A lone cysteine, flanked by two phenylalanines, marks the binding site on this target, a head-to-tail adaptor from Pseudomonadota, or possibly one domain of it. The binder is a nanobody.

Target sequence: MATLASLVERFLEQERGAANILPASSVTAQAVAAAGYYAGFADLEVPPATGEAISETTDISVSEWAEIRPLFLLYVERETALQLEATRSMGAEVFGRTSSEVGMEITQLEADYARRVFCFPVFTV

Starting nanobody: QLQLVESGGGLVQAGGSMRLSCAASRNINKTTLGWHRQAPGKQRELVAKIFKSITAYADSVKGRFTISRDNTKNTVYLQMNSLKVEDTAVYYCAAEKPLSLPLYWGQGTQVTVSS

Predicted complex (target, then binder):
């Protein structure tokens, strides 16, 4: 188990350090949003206390993070694209997908959560 | 962690009925649960699954088996009707995550259908 805050800290140190333009609080907000979406399709192993929302202090297992992380990465990419688009640098080449392109992939992945729940697998284990 | 305990298996004559239960150790309101079975010498196969009120069935059991849940008891059921000898297997309850295969398994309950 690890908190969303500690998972984000690990991500920033290991995966986005050199390319990261977002404040840590913004990245954390994306993790909270992704965990919130996931929780619509699964019961958390360690749920928040009754009446409390998912937050940066919510405990996430390794197996849960594996389910949440793909969506979290896309949410971060979209926010990064939005920041770049809003502050557009003159004379500098900007690489990466537009916020709209990432948004389309987010829509697809969010639908995959619902589709995976309802579909029978091709073969059984 | 989530624990699943199956019960209700046993011996039944072909054409008979039986209900299996799967008790969960915690809230399963938004958890996808399924029944799998493994006959001797065969691969484990998904038989039925449920998420909230939405259900899906293997073709081999469709119309004969019904999966249901009681969230107040954290329990999922498999009602098996018109049982056939080929339904003989160990039946396992499993919990799934949205993007992956089942990660939590019960210990299984034997169902034997005699002719």
């Amino acid at each position: 188990m690890a908190t969303l805050a500690s998972l984000v800290e690990r991500f920033l140190e290991q995966e986005r350090g050199a390319a990261n333009i977002l404040p840590a609080s913004s990245v954390t907000a994306q993790a909270v949003a992704a965990a919130g979406y996931y929780a619509g399709f699964a019961d958390l192993e360690v749920p928040p206390a009754t009446g409390e929302a998912i937050s940066e202090t919510t405990d996430i297992s390794v197996s849960e993070w594996a389910e949440i992380r793909p969506l979290f990465l896309l949410y971060v990419e979209r926010e990064t694209a939005l920041q770049l688009e809003a502050t557009r640098s003159m004379g500098a080449e900007v690489f990466g997908r537009t916020s709209s392109e990432v948004g389309m992939e987010i829509t697809q992945l969010e639908a995959d959560y619902a589709r995976r729940v309802f579909c029978f697998p091709v073969f059984t284990v | 962690q989530l624990q699943l305990v199956e019960s209700g298996g046993g011996l039944v004559q072909a054409g008979g009925s039986m209900r299996l239960s799967c008790a969960a150790s915690r809230n399963i309101n938004k958890t996808t649960l399924g029944w799998h079975r493994q006959a001797p010498g065969k691969q484990r196969e998904l038989v039925a699954k449920i998420f909230k009120s939405i259900t899906a069935y293997a073709d081999s059991v469709k119309g004969r088996f019904t999966i249901s849940r009681d969230n107040t008891k954290n329990t999922v059921y498999l009602q098996m009707n018109s049982l056939k000898v080929e339904d003989t297997a160990v039946y396992y309850c499993a919990a799934e995550k949205p993007l992956s295969l089942p990660l939590y398994w019960g210990q299984g309950t034997q169902v034997t259908v005699s002719s």

All structures and binding outcomes here come from computation, and none from measurement. Numbering runs sequentially along each chain, not by an antibody scheme. Each candidate changes the reference, the best nanobody so far, in its binding loops, CDR1, CDR2 or CDR3.

How does the starting nanobody respond to Arg26Gln/Thr32Asp/Glu96Asp?

Prediction: It is expected to bind more weakly. In CDR1, Arg26 rests against target Glu45 and Thr32 grazes target Val117, while Glu96 in CDR3 brushes target Arg116. The candidate has no dependable pose, but a more negative CDR1 may suit this acidic site poorly.

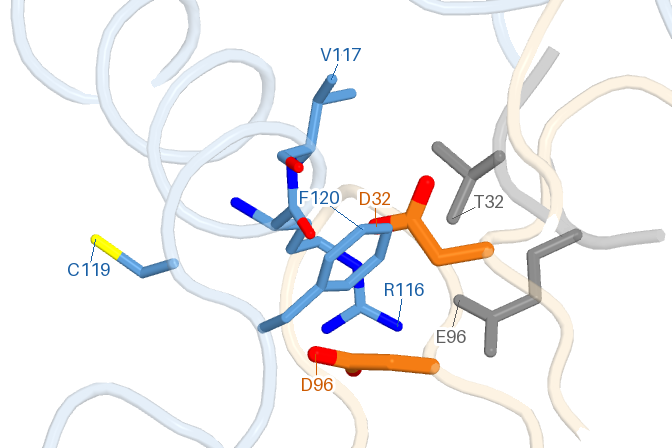
Thr32Asp/Glu96Asp with target Arg116, Val117, Cys119 and Phe120; in close-ups, old side chains are gray, new ones orange and target residues blue. Dashes in these pictures mark polar contacts in a single prediction; the text follows the consensus of the predictions, so the two can differ.

What does Lys52Leu do in CDR2?

Prediction: The change is expected to reduce affinity. Lys52 only skims target Gly40, and the leucine candidate cannot be placed reliably, so the contacts do not explain the loss.

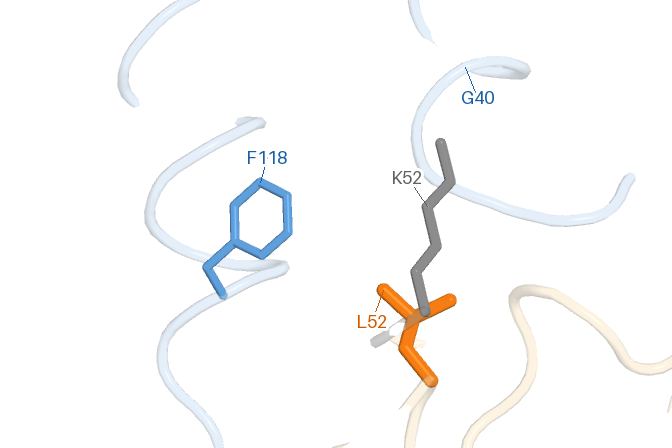
Lys52Leu with target Gly40 and Phe118.

How does Ala56Pro/Lys97Arg/Leu99Asp compare with the reference?

Prediction: Weaker binding is predicted, with no settled pose. Ala56 in CDR2 ordinarily touches target Phe120. In CDR3, Lys97 forms a salt bridge with target Glu45, and Leu99 lies against target Glu67, Asp112 and Tyr113. An aspartate among those acids could be repelled, although the other changes may also contribute.

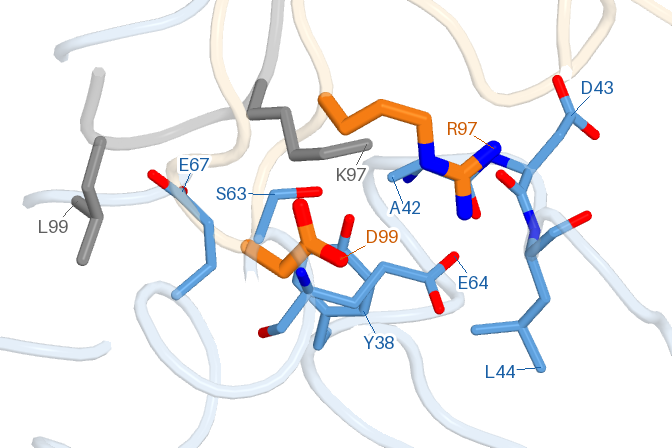
Lys97Arg/Leu99Asp, overlaid on the reference pose, with target residues including Tyr38, Asp43, Ser63 and Glu67.

What follows from Arg26Tyr/Pro98Ile/Leu103Phe?

Prediction: Affinity is expected to fall, and the pose becomes uncertain. Pro98 in CDR3 nestles among target Tyr38, Phe41, Ala42 and Tyr113, while Leu103 has no lasting partner. Isoleucine may fit that aromatic pocket less well than proline's compact ring, but Arg26's charge beside target Glu45 is removed too.

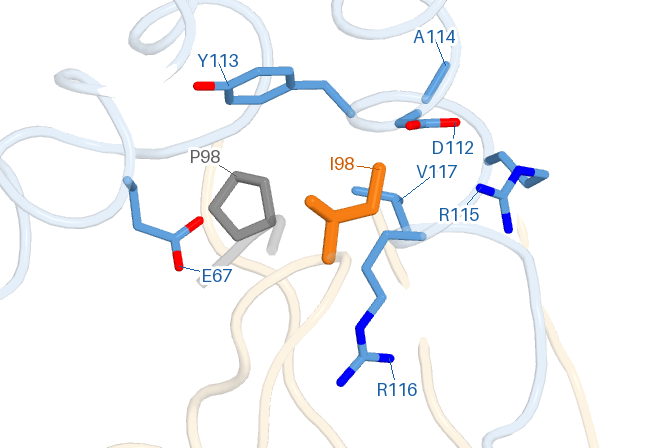
Pro98Ile, overlaid on the reference pose, with target residues including Glu67, Tyr113 and Val117.

Where does Asn29Ile/Thr32Ile/Ser100Thr rank?

Prediction: This candidate is predicted to bind more weakly. In the reference, the Asn29 backbone in CDR1 hydrogen-bonds to target Asp43, Thr32 lies near target Val117, and Ser100 in CDR3 hydrogen-bonds to target Glu67 and Arg116. All the new side chains branch near the backbone and could alter loop shape, but no reliable pose emerges and no single change can be blamed.

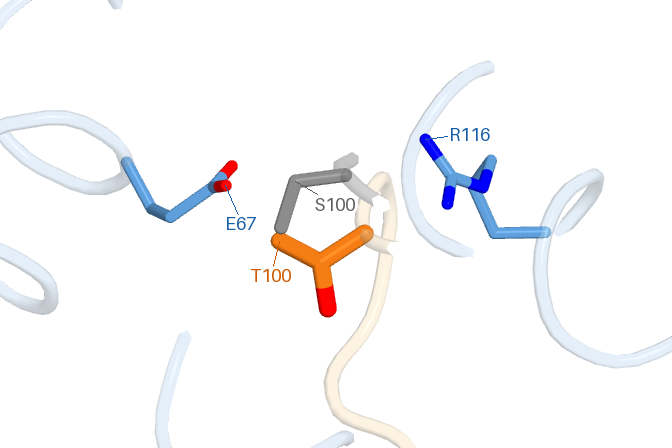
Ser100Thr with target Glu67 and Arg116.

What is the effect of Ile28Asn in CDR1?

Prediction: It is expected to reduce affinity. Ile28 makes only glancing contact with target Asp43, and the more polar candidate has no trustworthy placement, leaving the cause unclear.

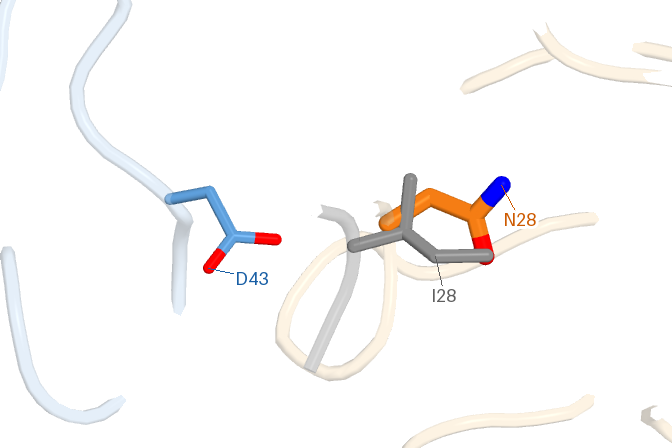
Ile28Asn with target Asp43.

How does Lys30Tyr fare in the same loop?

Prediction: Modelled binding is weaker, so the starting nanobody remains the reference. Lys30 hydrogen-bonds to the backbone of target Ala39, and its own backbone bonds to target Ala42 and Asp43. This version of the nanobody may accommodate a rigid ring poorly, though without a firm pose that is only an inference.

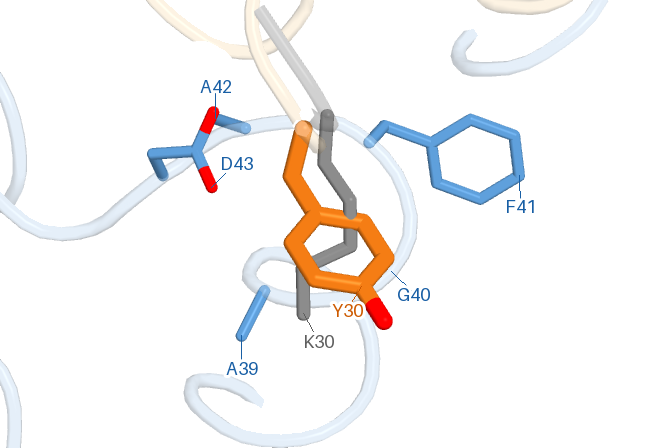
Lys30Tyr, overlaid on the reference pose, with target Ala39 through Asp43.

What happens with Ile28Asn/Leu101Gly/Leu103Gln?

Prediction: The candidate is predicted to bind far more tightly and becomes the reference. Contacts do not explain the gain. Asn28 grazes target Asp43 as isoleucine does, Gly101 gives up a faint touch on target Arg116, and position 103 still lacks a steady partner. Elsewhere, Lys30 leaves target Gly40 and Ser100 loses its backbone bond to target Arg116.

Since Ile28Asn alone is unfavorable, the CDR3 changes probably matter, perhaps by removing poorly buried leucines or letting the loop bend differently. Their separate effects are unknown.

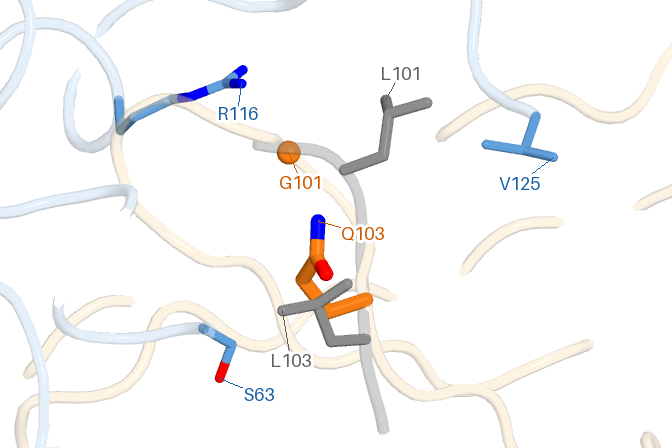
Leu101Gly/Leu103Gln with target Ser63, Arg116 and Val125.

What does Lys49Ile do in CDR2?

Prediction: Expected affinity is about the same, and the reference stays. Lysine's hydrogen bonds to the backbone of target Arg116 and Cys119 give way to isoleucine packing against target Arg116, Val117 and Phe120. Binder Glu96 gains a salt bridge to target Arg116 as Leu99 loses its backbone bond there. Gains and losses seem to balance.

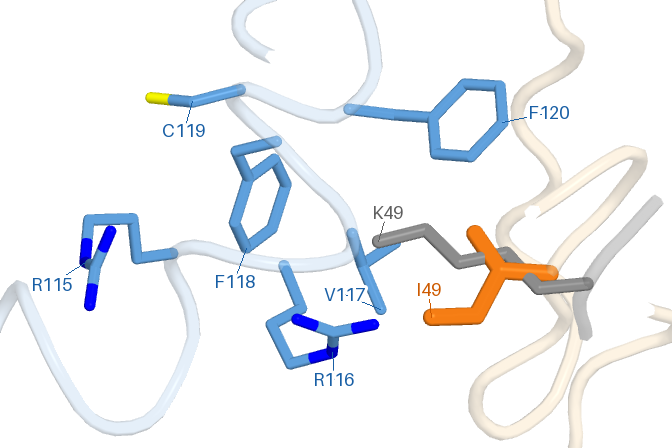
Lys49Ile with target Arg115 through Phe120.

How does Lys30Tyr fare on the current reference?

Prediction: Predicted binding is essentially unchanged, and lysine is kept. Tyrosine loses the bond to target Ala39 but lies along target Gly40, Ala42 and Asp43, preserving the backbone bonds to the latter two. The contrast with the earlier Lys30Tyr candidate suggests that tolerance here depends on the rest of the nanobody.

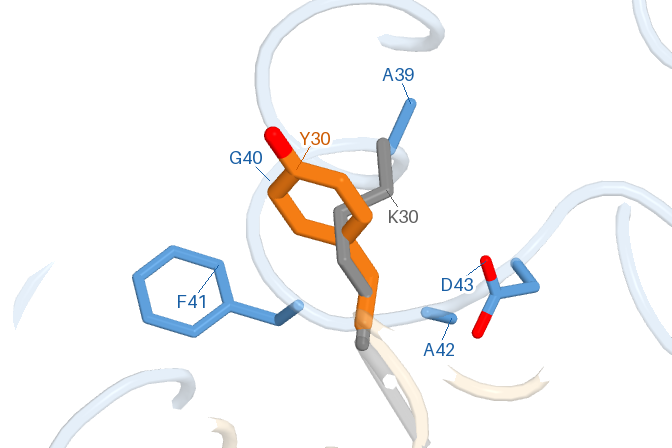
Lys30Tyr with target Ala39, Gly40, Phe41, Ala42 and Asp43.

What comes of Ala58Leu/Lys97Arg/Pro98Tyr?

Prediction: Together they are expected to reduce affinity sharply, leaving no credible pose. In the reference, Ala58 in CDR2 touches target Phe120, Lys97 bonds to target Tyr38 and Glu45, and Pro98 occupies the aromatic pocket. Every replacement is larger, so crowding is plausible, though it cannot be traced to one position.

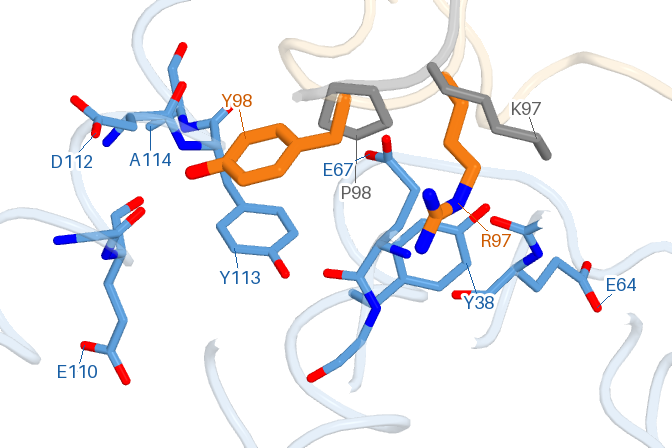
Lys97Arg/Pro98Tyr, overlaid on the reference pose, with target residues including Tyr38, Glu64, Glu67 and Tyr113.

How does Leu99Tyr in CDR3 compare?

Prediction: It is predicted to bind more weakly. Tyrosine adds a hydrogen bond to target Asp112 but gives up leucine's packing against target Glu67 and its backbone bond to target Arg116. Nearby, Lys97 loses its bond to target Tyr38 and Pro98 parts from target Phe41. The larger ring may shift the loop at a cost the new bond cannot repay.

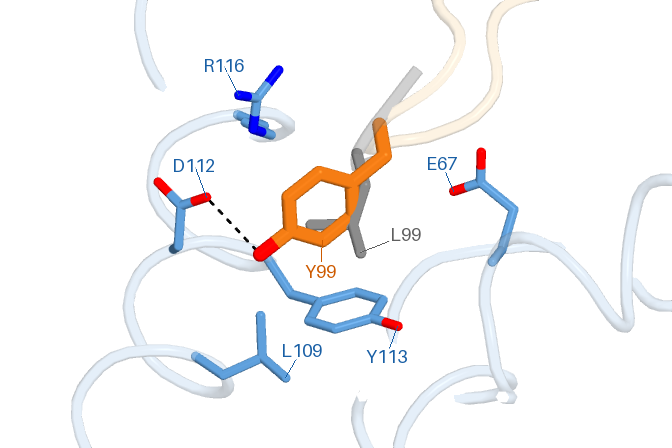
Leu99Tyr with target Glu67, Leu109, Asp112, Tyr113 and Arg116.

What does Ser100Thr do by itself?

Prediction: This change is expected to enhance affinity and is carried forward. Threonine keeps serine's backbone and side-chain hydrogen bonds to target Glu67 and also packs against it, so the extra methyl group plausibly improves the fit. Elsewhere, Lys30 gains a backbone bond to target Asp43 and Lys97 loses its bond to target Tyr38. As the earlier Asn29Ile/Thr32Ile/Ser100Thr shows, a losing combination does not rule out each of its parts.

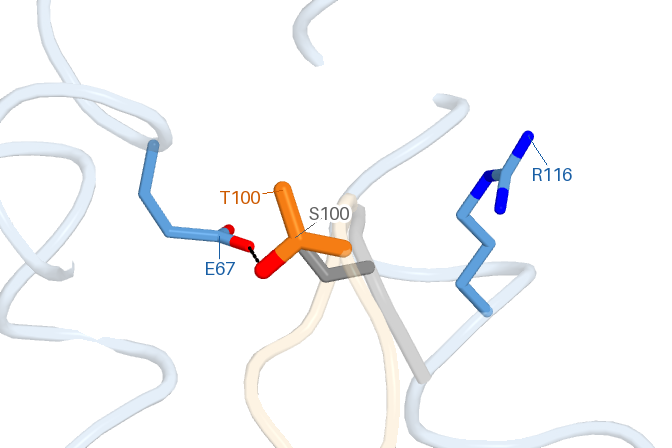
Ser100Thr beside target Glu67 and Arg116.

What is the effect of Phe51Leu in CDR2?

Prediction: Much weaker binding is predicted. Phe51 sits against a hydrophobic cluster of target Phe41, Val117 and Phe118, and with leucine no convincing pose remains. Leucine is also hydrophobic, but probably lacks the reach and flat face that these aromatic neighbors favor.

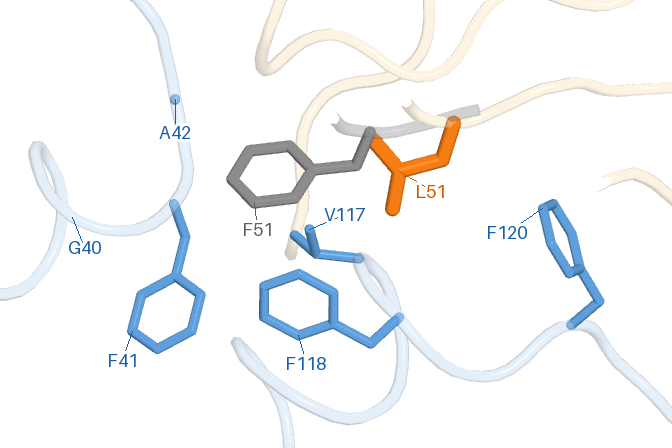
Phe51Leu with target residues including Phe41, Val117 and Phe118.

And what about Phe51Tyr?

Prediction: It is expected to reduce affinity, though less than leucine. The ring keeps phenylalanine's packing partners and adds a hydrogen bond to the backbone of target Gly40. However, Lys30 loses a backbone bond to target Asp43 and Pro98 loses contact with target Phe41. Making room for the hydroxyl may disturb the surrounding fit.

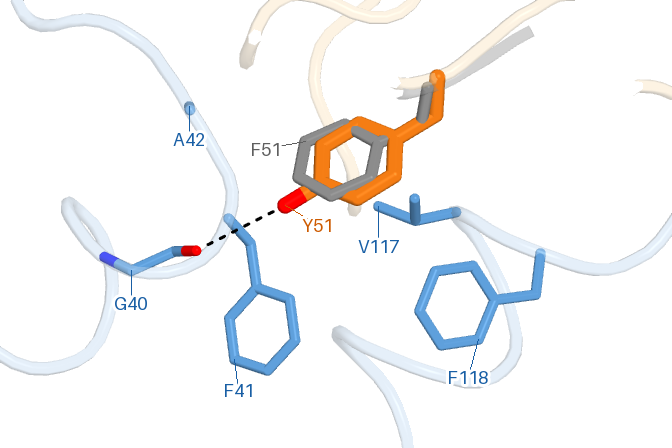
Phe51Tyr with target Gly40, Phe41, Ala42, Val117 and Phe118.

Where does Thr55Pro in CDR2 rank?

Prediction: Tighter binding is predicted, making this the new reference. Both residues merely brush target Phe118, and Lys30 loses a backbone bond to target Asp43, so the contacts offer no explanation. Proline may steady the loop between Ile54 and Ala56, which meet target Phe118 and Phe120.

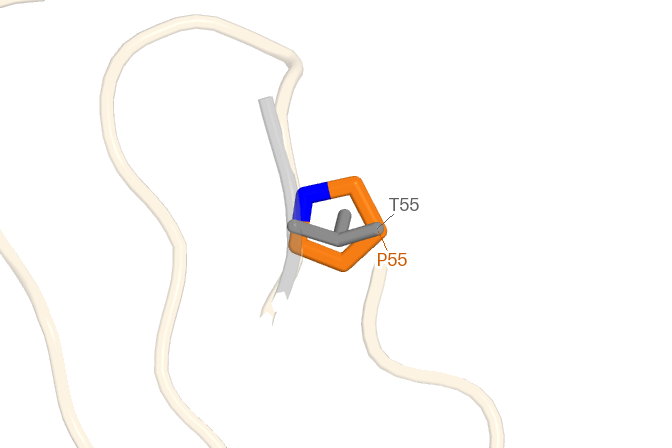
Thr55Pro, with no target residue near enough to draw.

What does Thr31Ser do in CDR1?

Prediction: The candidate is predicted to bind more weakly, so threonine stays. Serine retains the backbone bond to target Asp43 but loses the side-chain bond. Asn29 gains a backbone bond to that aspartate, while Lys30 loses its own to target Ala42. Threonine's methyl group may help aim the hydroxyl.

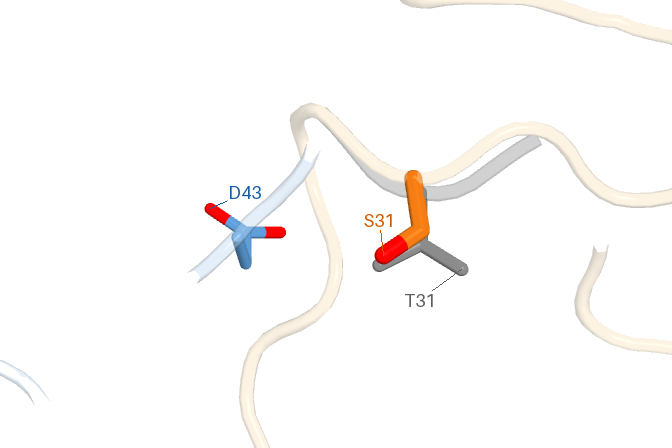
Thr31Ser with target Asp43.

The best design overall carries Ile28Asn/Thr55Pro/Ser100Thr/Leu101Gly/Leu103Gln. It is predicted to bind far more tightly than the start, with a confidently modelled interface.

Final nanobody: QLQLVESGGGLVQAGGSMRLSCAASRNNNKTTLGWHRQAPGKQRELVAKIFKSIPAYADSVKGRFTISRDNTKNTVYLQMNSLKVEDTAVYYCAAEKPLTGPQYWGQGTQVTVSS

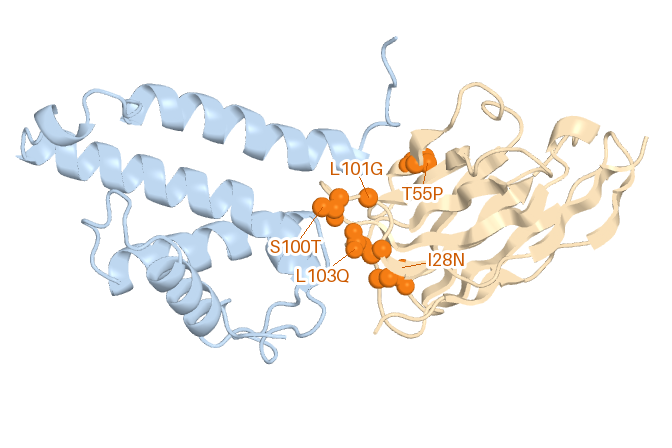
The whole final complex, with the target pale blue, the binder pale orange and side chains that differ from the start as orange spheres.

The predictions favor a binder that fits this target's aromatic patches closely and offers polar partners to its acids. Phenylalanine is preferred at binder position 51, against target Phe41, Val117 and Phe118. Compact Pro98 sits among target Tyr38, Phe41 and Tyr113, while framework Leu46 joins Ala56 and Ala58 around target Phe120. Threonines at 31 and 100 outperform serine against target Asp43 and Glu67, Lys97 pairs with target Glu45, and Leu99 combines packing on target Tyr113 with backbone bonds to target Glu67 and Arg116.

Away from the main contacts, the predictions favor Pro55 and the combination of Asn28, Gly101 and Gln103. With that combination present, Tyr30 or Ile49 is tolerated. They argue against leucine or tyrosine at 51, tyrosine at 99 and, on the starting nanobody, leucine at 52. Added negative charge near the target's acids and extra bulk at 58, 97 and 98 also look unfavorable, though that evidence comes only from grouped changes.